Scientist: The target is a branched-chain-amino-acid transaminase from Verrucomicrobiales: MSSIVWLNGSLLPAAEARISPFDQGFLVGDGVFETLMARQSLPVAAGEHWRRLLNSCAKAGLEAPSENLFQAALQAVITANNLHDARLRVTLTRGESPPGSQSSLANQTFLATAVPLKPWPPVERVCLAPWTRNEKGALSGIKSLSYAENLMALAHARSLGCGEALLADTRGELCEGTGSNVFLVVAGRLITPPLSSGCLAGVTRALVLEACRREGLAVSEKPVPLDCLQDCEELFLTSSTREVHPVSQVDERLLTAPGPVTRQVMQAYASLLLSSSGT

The starting minibinder is: DNSLKIEAEKLDDDTIKVKLEIDFGGVKIVLDFELNDKEDANSVLLKIEYEVDGKKKKISVFVFAFKDKNGEEVLEVIVSEDGVVKSEKVPL

Computed backbone of the complex, before any changes:
């Protein structure tokens, strides 16, 4: 079945979709994106993802779509592809507008896609990447199309039989995965790197923090020295499609996955999603 | 043959009146409703479940208004059932 995409206000087969060869997103990665999950043909956490897109656009000098247009584009591709559960992506580029110029939605490229959701394995294996996240970089905290370093780190992990790579910042403190945030249990305490580490303000990360707060599960956002990877009792990843994803191995070290704290977080997160699905 | 007929009229800056005639798999559905064309209420998603000969079927109907890249107001309707999709656009 040919995938149907939303491109600049049109629904059309992907094979017929055209991106300008002068599009700055293609040429230099001048764009931002969002990845969402859909369940029962409805986008999950669409409002949170739109708010992050709005922030990314403000930082990148792009005009964001209205929340209604964002949600309509997502629902259009879900419905047009007849998908029950899906991986959704929104990509917004500067289009052909000059580099560094103020841009408007009319001149930008706005692409939404939907594909069938593929399950992750029940647990994940990770490694520490040999490269750093620059927490002082201009793109820090932006879900940018300038993504090649993440892909290099992910390829490194996959060559070692891992499904994700963790990155440290320039201070030697744990930051995030290539496409995920990370949480650890150290000495019985649940911790996650703060946003000052340069990690993305993950939608799922934020929902996990809220779920923990609602259930009375203590969690701290604080710097995580890398040696915590050798000392942690449990580790899990968060992302929109992974949800709360237990880690069974960090480099050569085996971990219980899920451990008891991770299991409590998984339950708290699931409960949060059920209580908010009607809103 | 599957068919989708749309009648749409912008009543004021905030309201679009919509009438749909949907003929899918021999089942005819007529929907008559209004969209609130403000930024937070410009679409509707309907899931209609029904039975034919003891088999459960579901039609998804998504209706939305937006401005296209050229700034023109458009109403689009997507109907989907069992991998069969029909969509139509009308200007407002």
């Amino acid at each position: 079945m040919s995938s149907i995409v939303w491109l600049n206000g049109s629904l059309l087969p992907a094979a017929e979709a055209r991106i300008s060869p002068f599009d700055q997103g293609f040429l230099v990665g001048d764009g931002v994106f969002e990845t969402l999950m859909a369940r029962q043909s409805l986008p999950v956490a669409a409002g949170e993802h739109w708010r992050r897109l709005l922030n990314s656009c403000a930082k990148a000098g792009l005009e964001a779509p209205s929340e209604n247009l964002f949600q309509a584009a997502l629902q259009a591709v879900i419905t047009a592809n007849n998908l029950h559960d899906a991986r959704l992506r929104v990509t917004l580029t500067r289009g052909e507008s000059p580099p560094g110029s103020q841009s408007s939605l009319a001149n930008q490229t706005f692409l939404a896609t939907a594909v069938p959701l593929k399950p992750w394995p029940p647990v994940e294996r990770v490694c520490l990447a040999p490269w750093t996240r620059n927490e002082k970089g201009a793109l820090s905290g932006i879900k940018s199309l300038s993504y090649a370093e993440n892909l290099m780190a992910l390829a490194h992990a996959r060559s070692l039989g891992c499904g994700e790579a963790l990155l440290a910042d320039t201070r030697g403190e744990l930051c995030e995965g290539t496409g995920s945030n990370v949480f650890l249990v150290v000495a019985g305490r649940l911790i996650t790197p703060p946003l000052s580490s340069g990690c993305l303000a993950g939608v799922t990360r934020a929902l996990v923090l809220e779920a923990c707060r609602r259930e009375g599960l203590a969690v701290s956002e604080k710097p995580v020295p890398l040696d915590c990877l050798q000392d942690c009792e449990e580790l899990f990843l968060t992302s929109s499609t992974r949800e709360v994803h237990p880690v069974s191995q960090v480099d050569e070290r085996l971990l219980t996955a899920p451990g008891p704290v991770t299991r409590q977080v998984m339950q708290a997160y699931a409960s949060l999603l059920l209580s908010s699905s009607g809103t | 043959d599957n068919s989708l007929k749309i009648e749409a009229e912008k009543l004021d800056d905030d309201t679009i009146k919509v009438k749909l005639e949907i003929d899918f798999g021999g089942v005819k559905i007529v929907l008559d409703f209004e969209l609130n064309d403000k930024e937070d209420a410009n679409s509707v998603l309907l899931k209609i479940e029904y039975e034919v000969d003891g088999k459960k079927k579901k039609i998804s109907v998504f209706v939305f208004a937006f401005k296209d890249k050229n700034g023109e107001e458009v109403l689009e309707v997507i109907v989907s059932e069992d991998g069969v999709v029909k969509s139509e656009k009308v200007p407002l």

Colleague: All the structures and binding changes we discuss are computed predictions, not experimental observations.

Scientist: What do I78V and S80P do in the binder's sixth strand?

Colleague: Predicted binding is far weaker, so neither stays. Originally, I78 rests against target L11, A76, T79 and A80, and S80 hydrogen-bonds to target N82. The variant has no reliable placement. Proline lacks serine's hydroxyl and may distort the strand, but this pair doesn't separate the two effects.

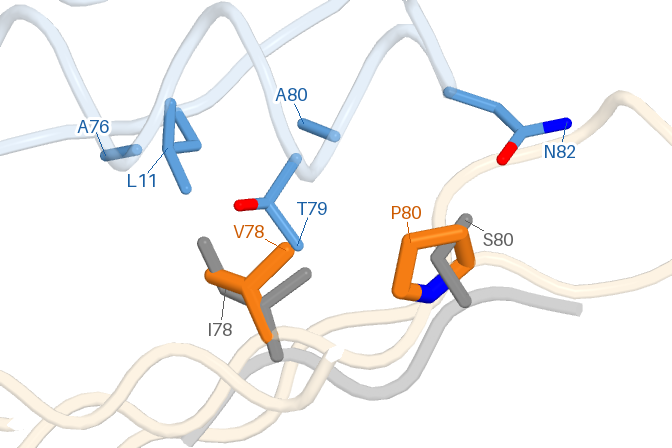
I78V and S80P overlaid on the earlier pose, with old side chains gray, new ones orange, and target L11, A76, T79, A80 and N82 blue. The close-ups each come from a single predicted structure, whose polar contacts are dashed; the discussion ignores those that don't recur across predictions.

Scientist: What about K38Y in a loop and S60N in strand five?

Colleague: The variant ranks about the same, and the starting design stays. Neither original residue holds a steady target contact. Tyrosine doesn't either, and N60 only grazes target S41. Binder A41 and F64 gain contacts with target N68 and L11 respectively, without evident benefit.

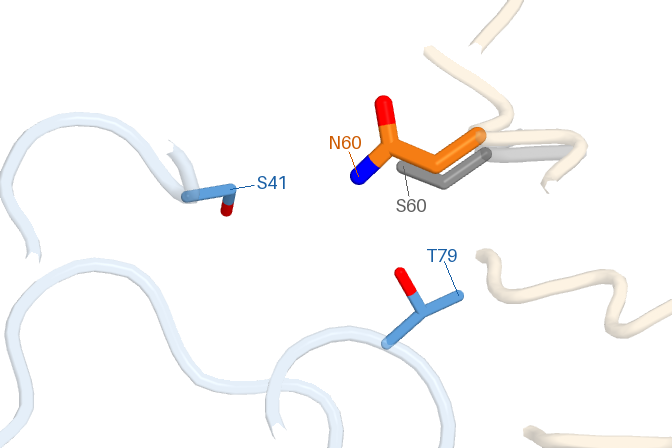
S60N with target S41 and T79.

Scientist: And F66M with E76W, in strands five and six?

Colleague: That is a better predicted binder, and both carry forward. Glutamate 76 meets target L11, whereas tryptophan spreads across target W6, S10 and L11 and hydrogen-bonds to the backbone of G9. Methionine keeps phenylalanine's contact with target W6 but not G9. The broad indole ring plausibly suits this patch, though either substitution could contribute.

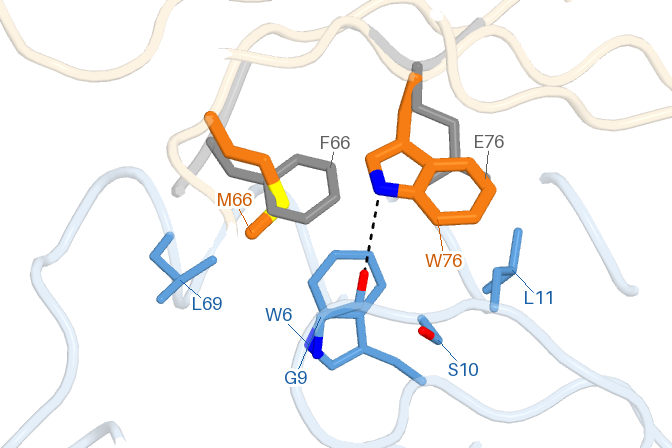
E76W and F66M with target W6, G9, S10, L11 and L69.

Scientist: How does the loop substitution E39G fare?

Colleague: Computed binding goes up, so it stays. Glutamate has no stable target contact, and glycine only brushes target N68, which doesn't explain the gain. Removing a charge or freeing the loop might help.

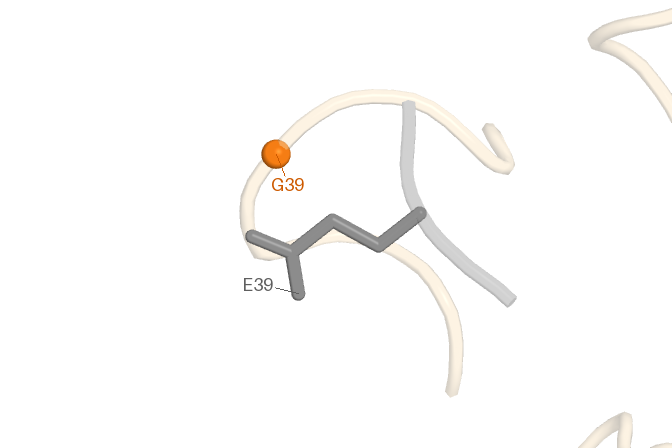
E39G, with the old binder overlaid on the new pose.

Scientist: What follows from N42S in a loop and K47F in strand four?

Colleague: The calculation favors the pair, giving the best design so far. Position 42 loses a faint contact with target N68. Position 47 trades lysine's hydrogen bonds, to the target's Q40 backbone and S41, for a ring lying against S41. Packing may be worth more here than polar bonds that compete with water, but K47F isn't isolated.

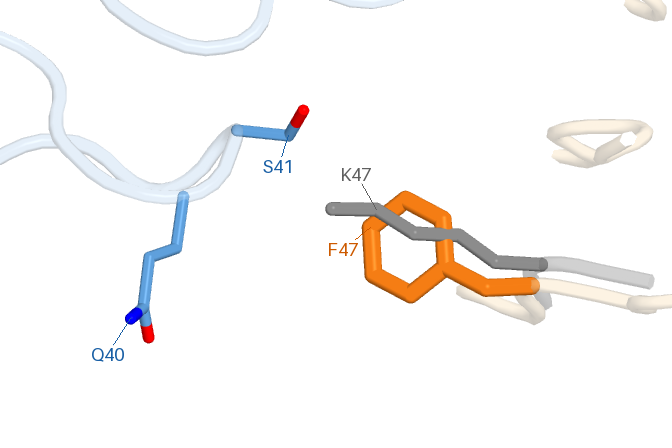
K47F with target Q40 and S41.

Scientist: Then F47L, with V85I in strand seven?

Colleague: It ranks far lower, and both are dropped. Leucine loses the ring's contact with target S41, while isoleucine meets target A80 as valine does. Lost packing at 47 or extra bulk at 85 could be responsible.

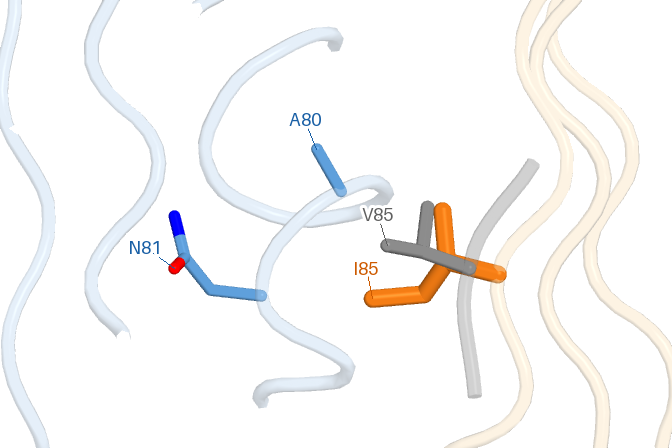
V85I with target A80 and N81.

Scientist: What about F62L and S87T, in strands five and seven?

Colleague: Computed binding falls sharply, so neither is kept. F62 lies across the target's helical A72, Q75, A76 and T79. Leucine meets target L11 and A76 in a shifted pose, and position 87 grazes target A72 instead of L11. Binder F64, W76 and S80 also lose contacts, suggesting that the F62 ring helps seat the whole sheet.

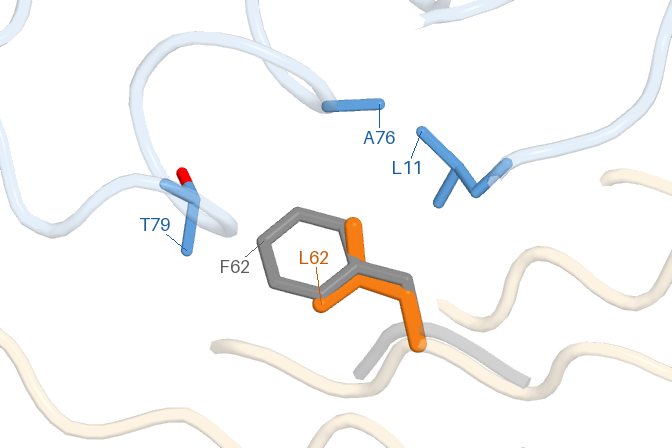
F62L with target L11, A76 and T79, the old binder overlaid on the new pose.

Scientist: And F64H alone, in strand five?

Colleague: It is a much poorer predicted binder, so F64 remains. Phenylalanine sits against target W6, A72 and A76, while the histidine variant finds no dependable pose. That nonpolar patch probably offers little to a smaller ring whose nitrogens need hydrogen-bond partners.

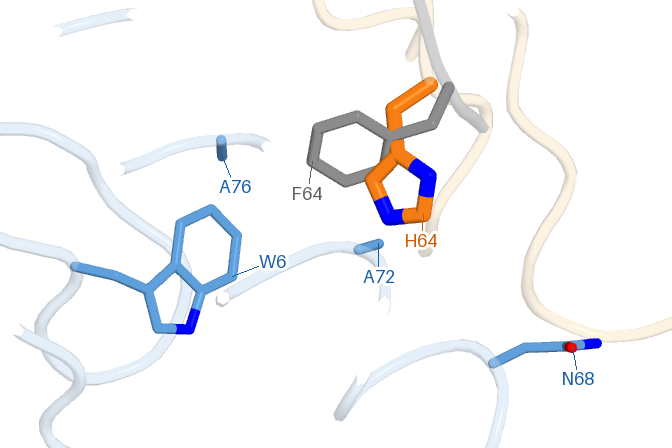
F64H overlaid on the earlier pose, with target W6, N68, A72 and A76.

Scientist: How do F62H and I78Y do together?

Colleague: They are strongly disfavored by the calculation and discarded. F62 and I78 both cover target A76 and T79, and with both replaced the binder's position becomes uncertain. Histidine may be too polar for this helix face, or tyrosine too large.

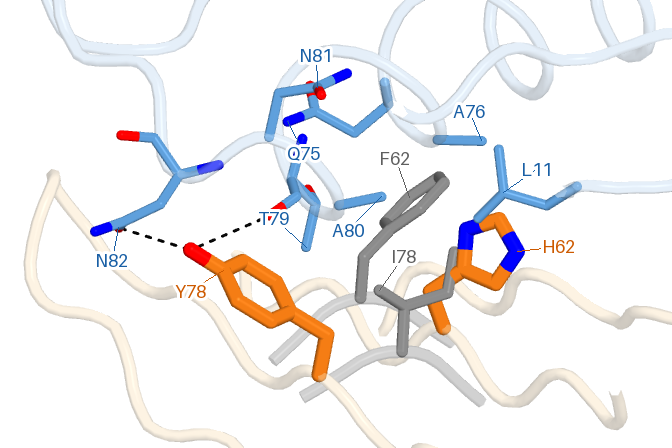
I78Y and F62H with target L11, Q75, A76, T79 and A80.

Scientist: What happens with S80H and V85Q?

Colleague: Predicted binding is much weaker, and neither carries forward. S80 hydrogen-bonds to the target's T79 backbone and touches N82, while V85 covers target A80. The variant cannot be placed reliably. Histidine may not fit where serine does, and glutamine is probably a poor partner for alanine's methyl group.

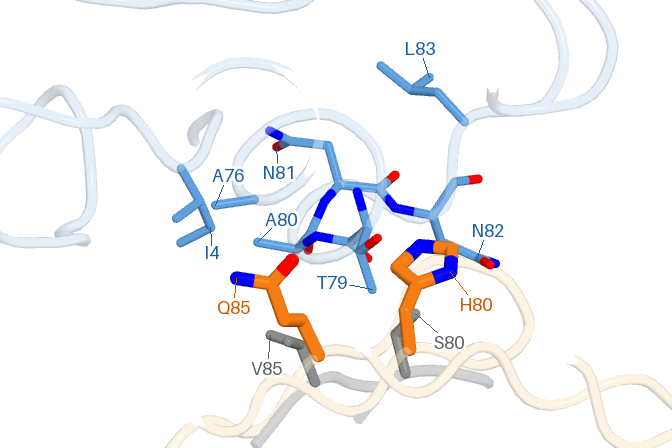
S80H and V85Q overlaid on the earlier pose, with target residues including T79, A80 and N82.

Scientist: And K58V with M66Y, both in strand five?

Colleague: This variant ranks lower and is set aside. Valine loses lysine's glancing contact with target H84. Tyrosine keeps methionine's contact with target W6 and adds packing and a backbone hydrogen bond at target G9, while binder W76 leaves target W6. An added hydrogen bond need not bring a net gain.

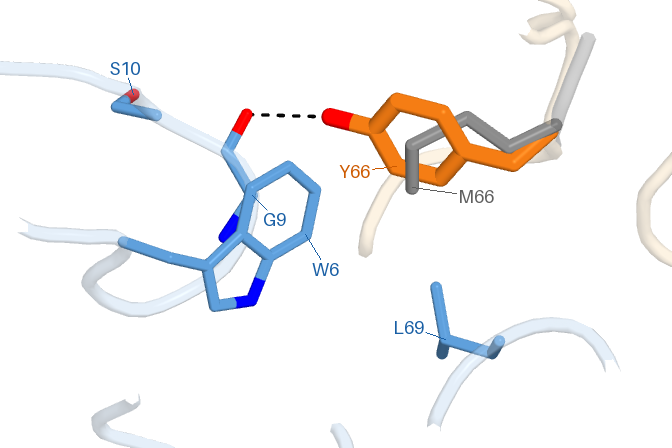
M66Y with target W6, G9, S10 and L69.

Scientist: What about F62M with F64L?

Colleague: Computed binding goes down steeply, so both phenylalanines stay. Methionine reaches the same helix residues as F62, but leucine loses target A76 while keeping W6 and A72. Binder S80 also loses its hydrogen bond, and W76 its contact with target W6. Hydrophobicity alone seems insufficient, and a flat, rigid ring may matter at one or both positions.

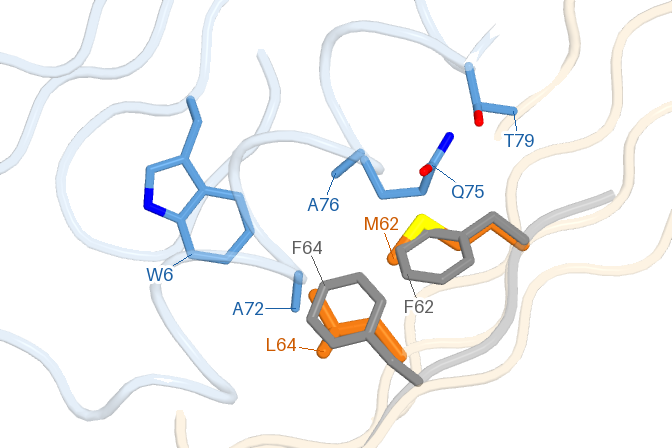
F62M and F64L with target W6, A72, Q75, A76 and T79.

Scientist: How about F47Y and M66W?

Colleague: The pair makes a far poorer predicted binder and isn't kept. Where F47 rests on target S41, tyrosine only skims Q40, S41 and L42. Tryptophan 66 meets target G9 as well as W6, which binder W76 no longer touches. Gains at binder A41 and S80 don't compensate. The added hydroxyl or the bulkier ring may fit poorly.

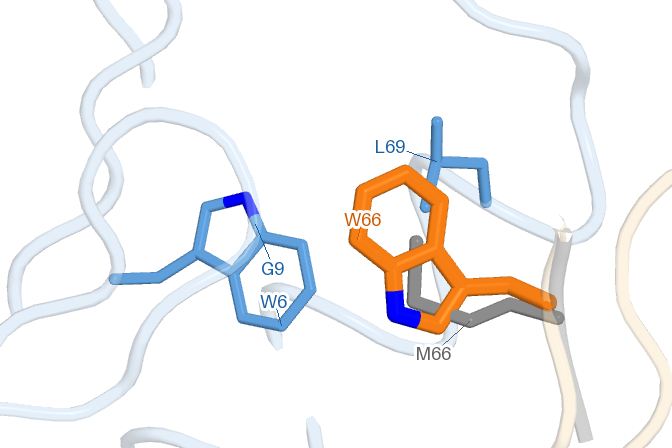
M66W with target W6, G9 and L69.

Scientist: What do E81Q and S87I do, in strands six and seven?

Colleague: Predicted binding is stronger, making this the best design so far. Position 81 just brushes target N82 either way. Serine 87 scarcely reaches target L11, but isoleucine nestles against both I4 and L11. That hydrophobic packing is a likely reason, though removing glutamate's charge could help. Binder W76 loses target W6 here too, so that contact appears dispensable.

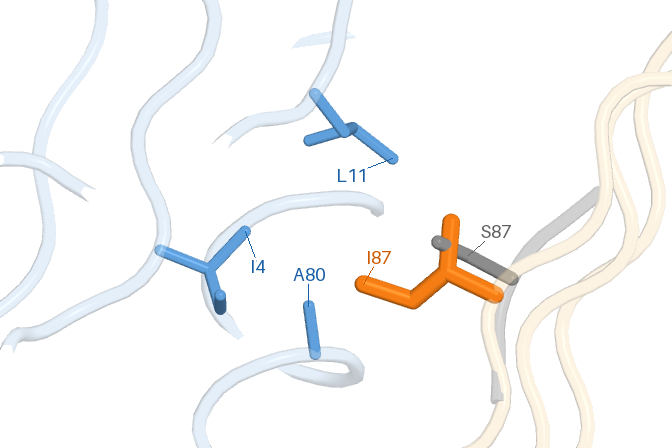
S87I with target I4, L11 and A80.

Scientist: And I78V by itself?

Colleague: Computed binding is essentially unchanged, and I78 stays. The shorter valine keeps target T79 and A80 but loses L11 and A76. This tolerance points toward proline as the trouble in the earlier I78V and S80P pair, although the surrounding design now differs.

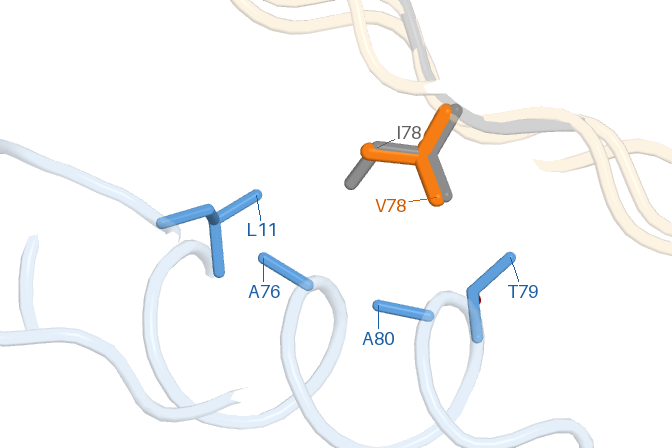
I78V with target L11, A76, T79 and A80.

Scientist: Which design is best overall?

Colleague: The one carrying E39G, N42S, K47F, F66M, E76W, E81Q and S87I. It ranks far higher than the start and has a confidently predicted interface: DNSLKIEAEKLDDDTIKVKLEIDFGGVKIVLDFELNDKGDASSVLLFIEYEVDGKKKKISVFVFAMKDKNGEEVLWVIVSQDGVVKIEKVPL

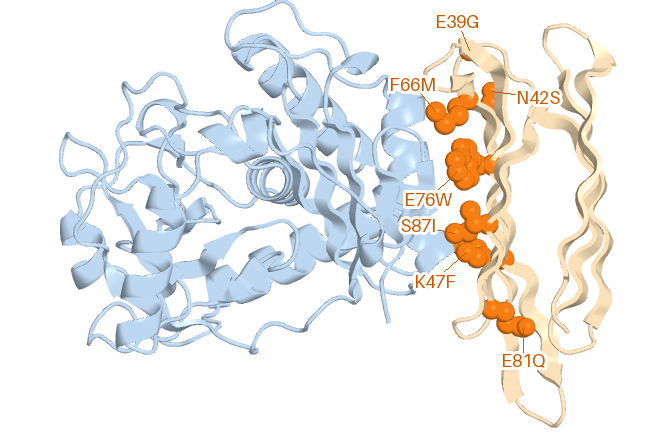
The final complex, with the target pale blue, the binder pale orange, and side chains that differ from the start as orange spheres.

Scientist: So what does this target want from a binder?

Colleague: The predictions favor a largely hydrophobic sheet covering the target's helix from A72 to A80 and its strand residues I4, W6 and L11. On the binder, that means phenylalanines at 62 and 64, isoleucine or valine at 78, valine at 85, and a small hydrogen-bonding serine at 80. Around them, the favored designs have F47, M66, W76 and I87, each introduced alongside another substitution, plus glycine at loop position 39.

The predictions disfavor histidine at 64. With less certainty, because the substitutions come in pairs, they also argue against exchanging the central rings for aliphatic chains, putting proline or histidine at 80, enlarging 78 or 85, placing aromatics at 66, or using leucine or tyrosine at 47.